The starting design is a 118-residue nanobody that sits with all three of its binding loops, the CDRs, against a largely helical face of the bacterial plasmid stabilization protein ParE.

The target sequence: MAYSIEYTDSAIEDIAYFTKYERGLIVTAIETQLTHEPLREVRNRKPMEPNALARWEVRVGKYRIFYDVEVSDRVVLVKAVGWKEHHRLYIRGKEYIL

The starting nanobody: QVQLVESGGGLVQAGGSLRLSCVVSGSSFSMYEFGWYRQAPGKQRELVAAINVLGSTTYVDSVKGRFTISKDNAKKTVYLQMNSLKPEDTADYFCNLEYWYTDEPPVWGQGTQVTVSS

Predicted complex (target, then binder):
């Protein structure tokens, strides 16, 4: 059963930092990877240790998407979007320490 | 295939109010930018109000202070609250969406008629 994908205002602001081309890559990947089995742990999608961003992470190339899942409503809530560069996480151009 | 369905139009006396609704089918509602447009007989379609992905709004001068665009992500619905209606607001009203993350062409609804009697 498919999940609906929702975005917090903060996540939308994170995505706005990217070019329109990059936003297309990111949004398409979110829809492709999180619509059906957002809680299935695989190589590029895993639960996170407690932190301020989210409970789950999916990796798409350099991009990192942080999300929570509300199973009862079947909603994936995207809470932050950033990228990895030289082993560091950046959100809106600033390094973020998990 | 995203679809838009408008409703809430009708006949109303000048000074009255109407609330238009635009129900959006499909996923990714929060990643669209929405607008309400109107077209009176013999005139070109004109933008009335718009709302972006972060909820920021813009209005044509003739409706500022009278019309309010809003959205409800949970209901996948865009609204146009129209207050203090004037006969010159008489038109077919259309909602559209534009993709924030791709260059696909805008999607349009079929429209809802608003008629304001004097």
């Amino acid at each position: 059963m498919a999940y609906s994908i929702e975005y917090t205002d903060s996540a939308i602001e994170d995505i706005a930092y990217f070019t329109k081309y990059e936003r297309g890559l990111i949004v398409t990947a979110i829809e492709t990877q999180l619509t059906h089995e957002p809680l299935r742990e695989v190589r590029n999608r895993k639960p996170m240790e407690p932190n301020a961003l989210a409970r789950w992470e999916v990796r798409v190339g350099k991009y990192r998407i942080f999300y929570d899942v509300e199973v009862s409503d079947r909603v994936v809530l995207v809470k932050a979007v950033g990228w990895k560069e030289h082993h560091r996480l950046y959100i809106r151009g600033k390094e973020y320490i998990l | 295939q995203v679809q838009l369905v408008e409703s809430g139009g009708g006949l109303v006396q000048a000074g009255g109010s109407l609330r238009l609704s635009c129900v959006v089918s499909g996923s990714s509602f929060s990643m669209y930018e929405f607008g309400w447009y109107r077209q009176a007989p013999g005139k070109q379609r004109e933008l009335v109000a718009a709302i972006n992905v972060l909820g920021s709004t813009t209005y044509v001068d003739s409706v500022k202070g009278r019309f309010t665009i809003s959205k409800d992500n949970a209901k996948k619905t865009v609204y146009l609250q129209m207050n203090s209606l004037k006969p010159e607001d008489t038109a077919d009203y259309f909602c559209n969406l534009e993709y924030w993350y791709t260059d696909e062409p805008p999607v349009w609804g079929q429209g809802t008629q608003v008629t304001v009697s004097s």

Residues are numbered sequentially along each chain, not by an antibody scheme. In CDR1, S28 hydrogen bonds to target E31, and M31 rests on target Y7 and I15. In CDR2, V53 and L54 cover target I12. CDR3 lays W100 and Y101 around target R23, while its backbone hydrogen bonds to target K20 and R23. All structures and binding outcomes here are computed, so experiments might tell a different story.

The first mutant changes Y to T at position 99 in CDR3, where the tyrosine only grazes target K20. The predicted effect on binding is a large impairment. No reliable bound arrangement emerges, and so faint a contact doesn't explain the loss.

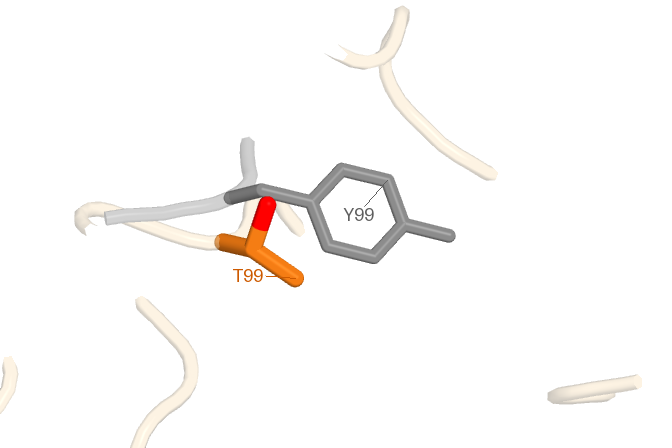
Y99T, with the old side chain gray and the new one orange; target residues, blue in other close-ups, are too distant to appear. These views use one predicted model apiece and draw its polar contacts as dashes; the text goes by what most predictions agree on, which may be fewer bonds.

Back on the starting design, the same peripheral tyrosine goes from Y to N at position 99. In summary, it is a predicted setback. The asparagine still grazes target K20, but binder W100 loses its backbone hydrogen bond to target R23, suggesting that position 99 influences the loop's shape.

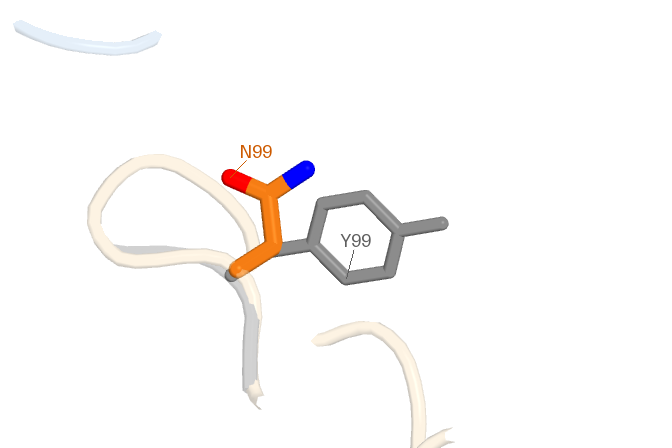
Y99N, with no target residue near enough to draw.

Next come V to P at position 53, W to T at 100 and Y to R at 101. The valine touches target I12, and the two aromatics span a stretch from target I12 to V27. This mutant is predicted to bind far less tightly than the current lead. It cannot be placed with confidence, perhaps because so much nonpolar surface disappears at once.

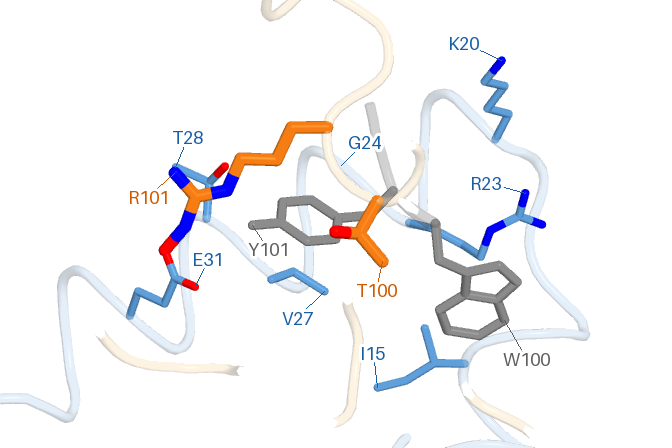
W100T and Y101R beside target I15, R23, G24 and V27.

Another mutant combines S to Q at position 30, W to I at 100 and D to Y at 103. The serine skims target Y7 and I12, the tryptophan covers target I12, I15, A16 and R23, and the aspartate forms a salt bridge with target K20. Carrying these mutations, the binder is predicted to attach far more firmly, and it becomes the current lead.

Q30 now lies against target Y7 and hydrogen bonds to its backbone, plausibly thanks to glutamine's longer reach. I100 keeps the backbone bond to target R23, and Y103 leans on target K20, whose long hydrocarbon stem can suit a ring. Binder M31 also gains target I12 and V27. No single mutation can take the credit.

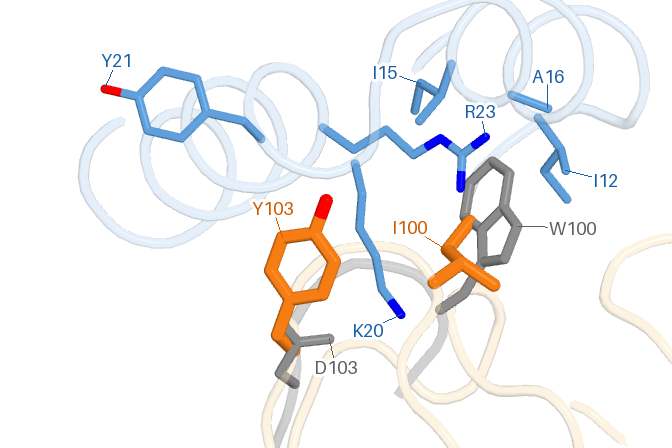
W100I and D103Y with target I12, I15, K20 and R23.

In CDR1, M to L at position 31 replaces a methionine touching target Y7, I12, I15 and V27. The swap is worth a look because it improves predicted binding, and it is carried forward. Leucine touches only target Y7 and V27, so added contact isn't the explanation. Its less flexible side chain may cost less to hold in place.

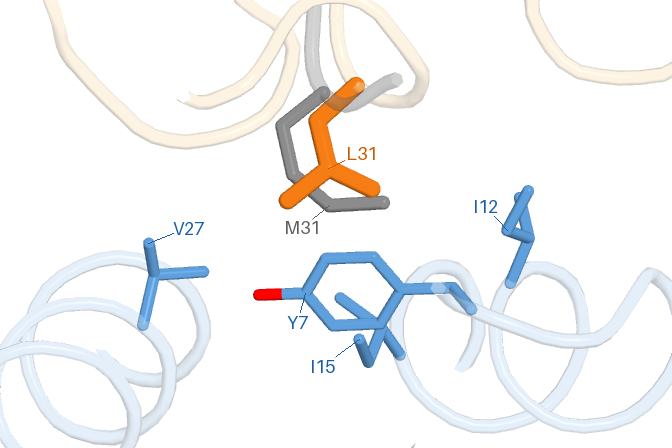
M31L among target Y7, I12, I15 and V27.

Q to W at position 30, L to H at 54 and T to Q at 102 alter all three loops. The old residues meet target Y7, the target patch of D9, I12 and E13, and target K20, respectively. The modelled result is a large impairment. With no dependable pose, the cause is unclear, though tryptophan may be too bulky beside the target's strand.

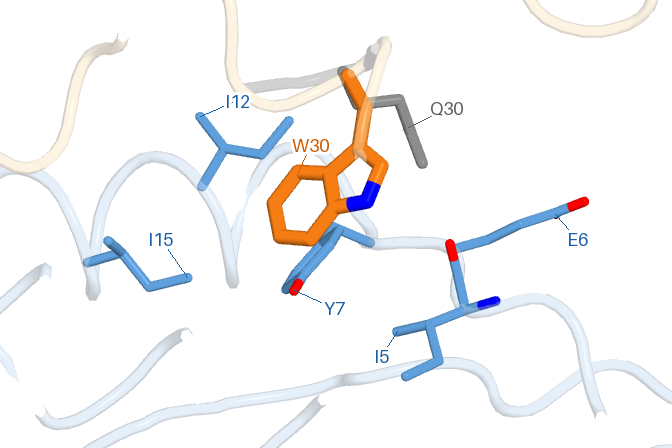
Q30W laid onto the earlier design's pose, near target I5, E6 and Y7.

The next mutant takes S to D at position 27, I to L at 100 and Y to M at 103. These positions respectively brush target E31, bond through the backbone to target R23 and rest on target K20. The prediction amounts to a setback. D27 has no lasting contact, although L100 adds packing on target R23, M103 stays on target K20, and binder Y99 gains a backbone bond to that lysine. Repulsion between the new aspartate and target E31 is one possible cost.

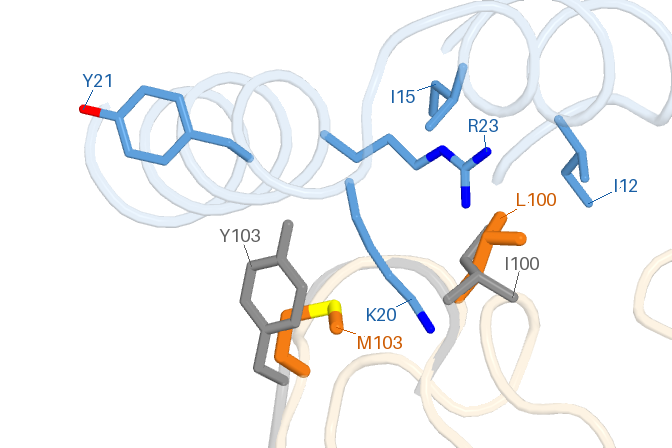
I100L and Y103M near target K20, Y21 and R23.

S to N at position 28 comes paired with Y to Q at 99. The serine hydrogen bonds to target E31, and the tyrosine hardly reaches target K20. This mutant is predicted to bind more tightly than the current lead, which it replaces. N28 keeps the hydrogen bond, Q99 makes no steady contact, and binder I100 now nestles against target R23. CDR3 may be settling differently, but the two mutations' effects can't be separated.

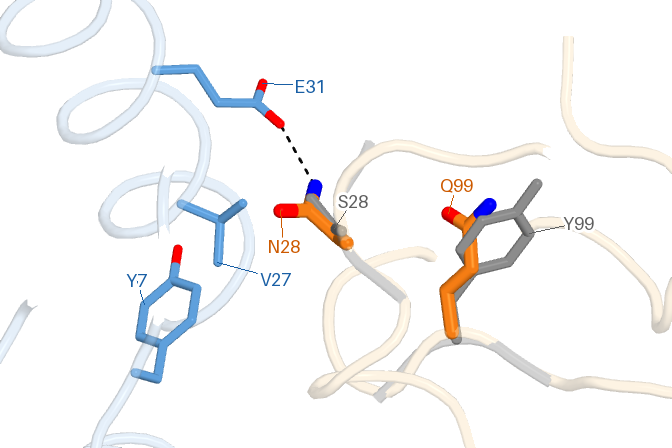
S28N and Y99Q with target Y7, V27 and E31.

Y to F at position 103 removes the hydroxyl from the ring lying on target K20. With this mutation, the binder is expected to attach about as firmly, so the lead keeps its tyrosine. Phenylalanine touches target K20 and Y21, and the hydroxyl appears dispensable.

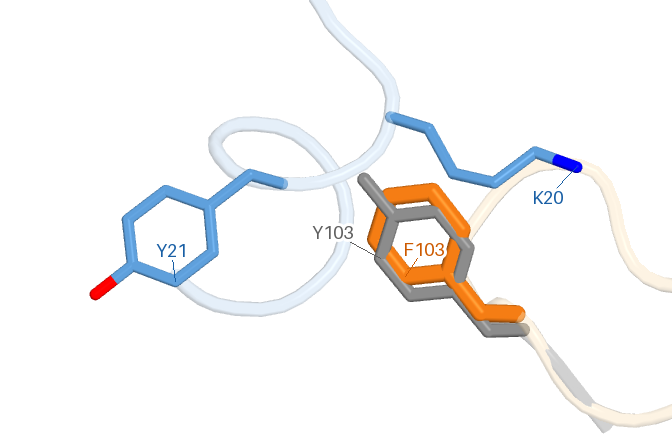
Y103F beside target K20 and Y21.

Then come Q to N at position 30, I to V at 100 and Y to K at 103, replacing residues that contact target Y7, R23 and K20. The trio deserves a look because it sharply impairs modelled binding. No convincing pose is found. The shorter side chains may not reach their partners, and the new lysine may repel target K20.

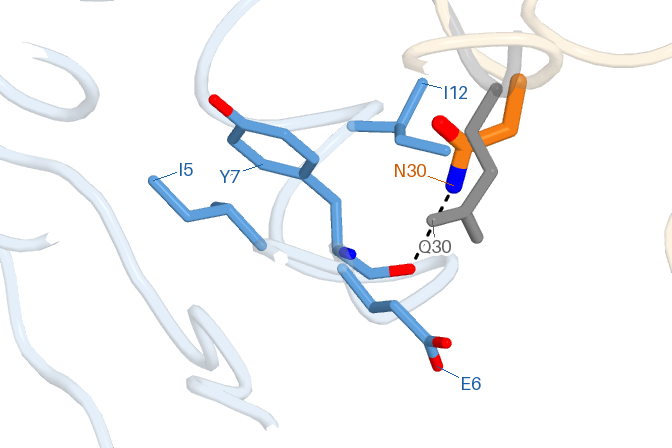
Q30N near target E6, Y7 and I12.

T to P at position 102 changes a residue whose backbone hydrogen bonds to target K20. The expected effect on binding is a large impairment. Proline touches target Y21, but that bond vanishes, as do binder I100's backbone bond to target R23 and CDR2's contacts with target I12. Proline restricts the backbone and lacks an amide hydrogen, which may force the binder to sit differently.

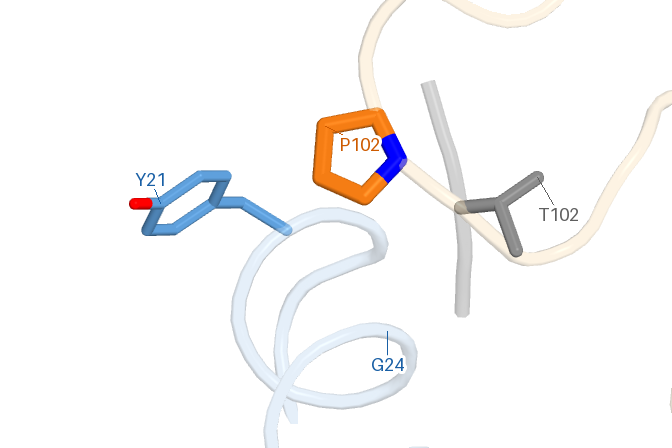
T102P near target Y21 and G24, with the old binder laid onto the new pose.

L to Y at position 31 joins Y to G at 103. The leucine sits on target Y7 and V27, and the tyrosine on target K20. Overall, this is a major predicted setback, with no trustworthy pose. A ring at 31 may crowd the interface, while glycine gives up side-chain packing and may loosen CDR3.

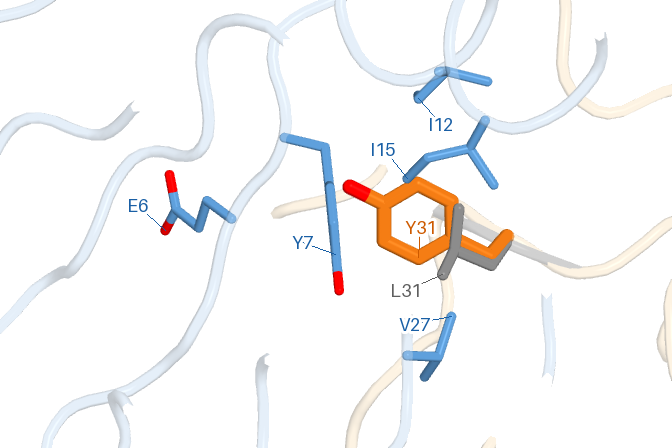
L31Y laid onto the earlier design's pose, among target Y7, I12, I15 and V27.

I to S at position 100 and Y to H at 101 change two neighbors resting on target R23, the tyrosine also reaching target V27. Together they leave predicted binding far weaker than the current lead's. S100 keeps the backbone bond but loses the packing, while H101 touches the same residues as before. Smaller, more polar side chains probably bury this surface less well.

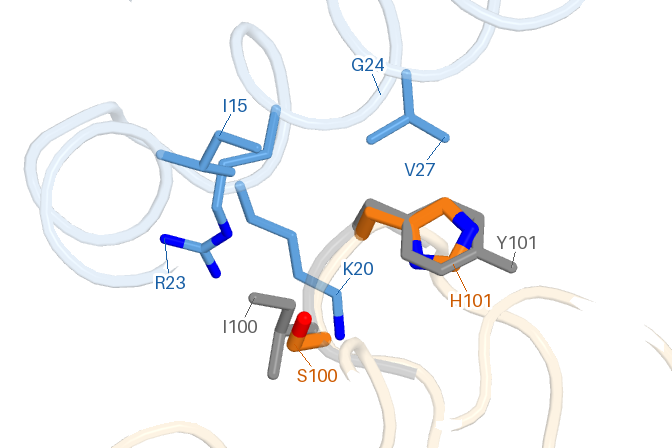
I100S and Y101H with target R23, G24 and V27.

At the same pair over target R23 and V27, another mutant has I to Y at position 100 and Y to H at 101. Carrying both, the binder is predicted to attach far less firmly. Yet Y100 adds packing and a hydrogen bond to target A16, and H101 adds a backbone bond to target G24. These contacts don't explain the loss, though the recurring histidine is a suspect.

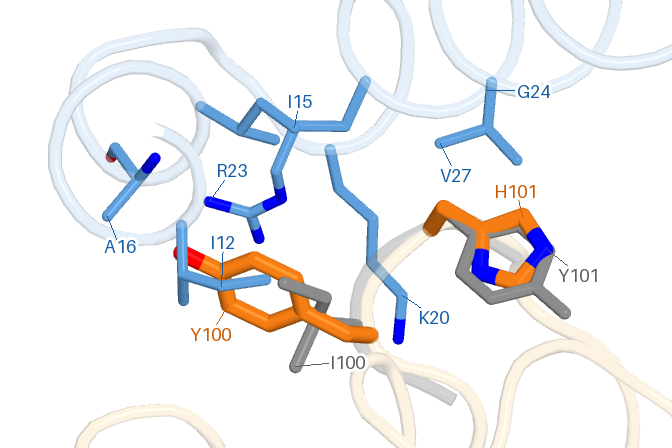
I100Y and Y101H with target A16, R23, G24 and V27.

L to P at position 54, Y to N at 101 and Y to R at 103 replace contacts with target I12 and E13, R23 and V27, and K20, respectively. This set is notable for greatly weakening predicted binding. The mutant has no well-defined placement, possibly reflecting lost packing and a positive charge beside target K20.

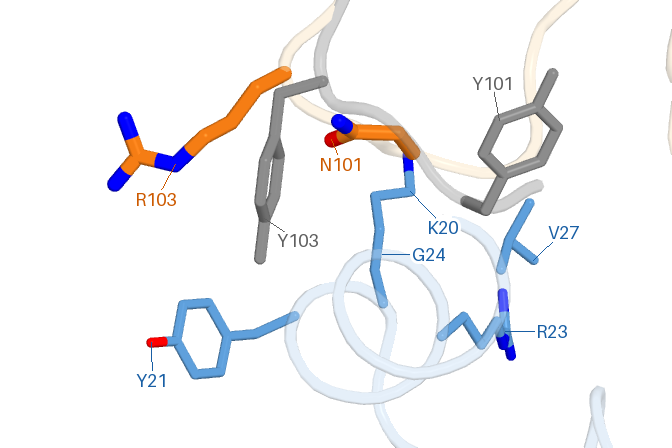
Y101N and Y103R laid onto the earlier design's pose, near target K20, R23 and V27.

Y to I at position 101 and Y to F at 103 swap the rings lying on target R23, V27 and K20. A large impairment is predicted. Both new residues keep their partners, but binder I100 stops packing against target R23. Since phenylalanine at 103 is roughly neutral alone, the likely cause is isoleucine, whose branched shape may substitute poorly for a flat ring.

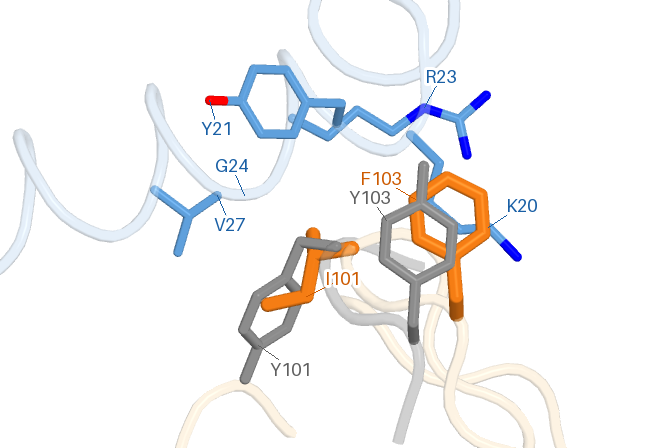
Y101I and Y103F with target K20, R23 and V27.

Q to F at position 30, Y to T at 101 and T to Q at 102 change the residues holding target Y7, R23 and V27, and K20, respectively. The computed verdict is a major setback. No pose is reliable, perhaps because both the glutamine's hydrogen bond and the tyrosine's broad face are gone.

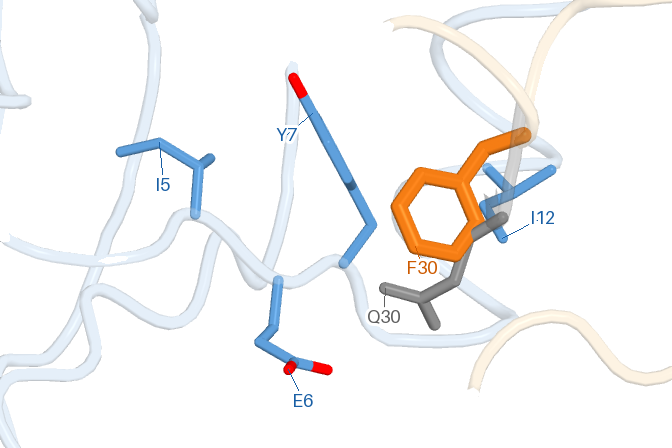
Q30F near target I5, E6, Y7 and I12.

The best design overall carries S28N, S30Q, M31L, Y99Q, W100I and D103Y. It has a confidently modelled interface and is predicted to bind far better than the start.

Its sequence: QVQLVESGGGLVQAGGSLRLSCVVSGSNFQLYEFGWYRQAPGKQRELVAAINVLGSTTYVDSVKGRFTISKDNAKKTVYLQMNSLKPEDTADYFCNLEQIYTYEPPVWGQGTQVTVSS

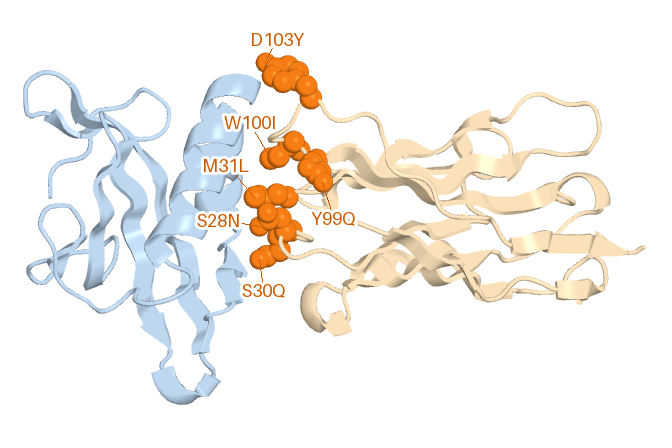
The whole final complex, with the target pale blue, the binder pale orange and side chains that differ from the start as orange spheres.

Against ParE, the predictions favor nonpolar packing edged with hydrogen bonds. In the binder's CDR1, that means a small polar residue at 28 for target E31, glutamine at 30 for the backbone of target Y7, and leucine at 31 for target Y7 and V27. In CDR2, V53 and L54 cover target I12, though neither is tested alone. In CDR3, the predictions favor isoleucine at 100 and tyrosine at 101 over target R23 and V27, a backbone at 102 that can bond to target K20, and tyrosine or phenylalanine at 103 against that lysine.

They disfavor proline at 102, threonine or asparagine at 99, and replacing the tyrosine at 101. On the weaker evidence of combined mutations, they also argue against bulky rings at 30 or 31 and a positive charge at 103.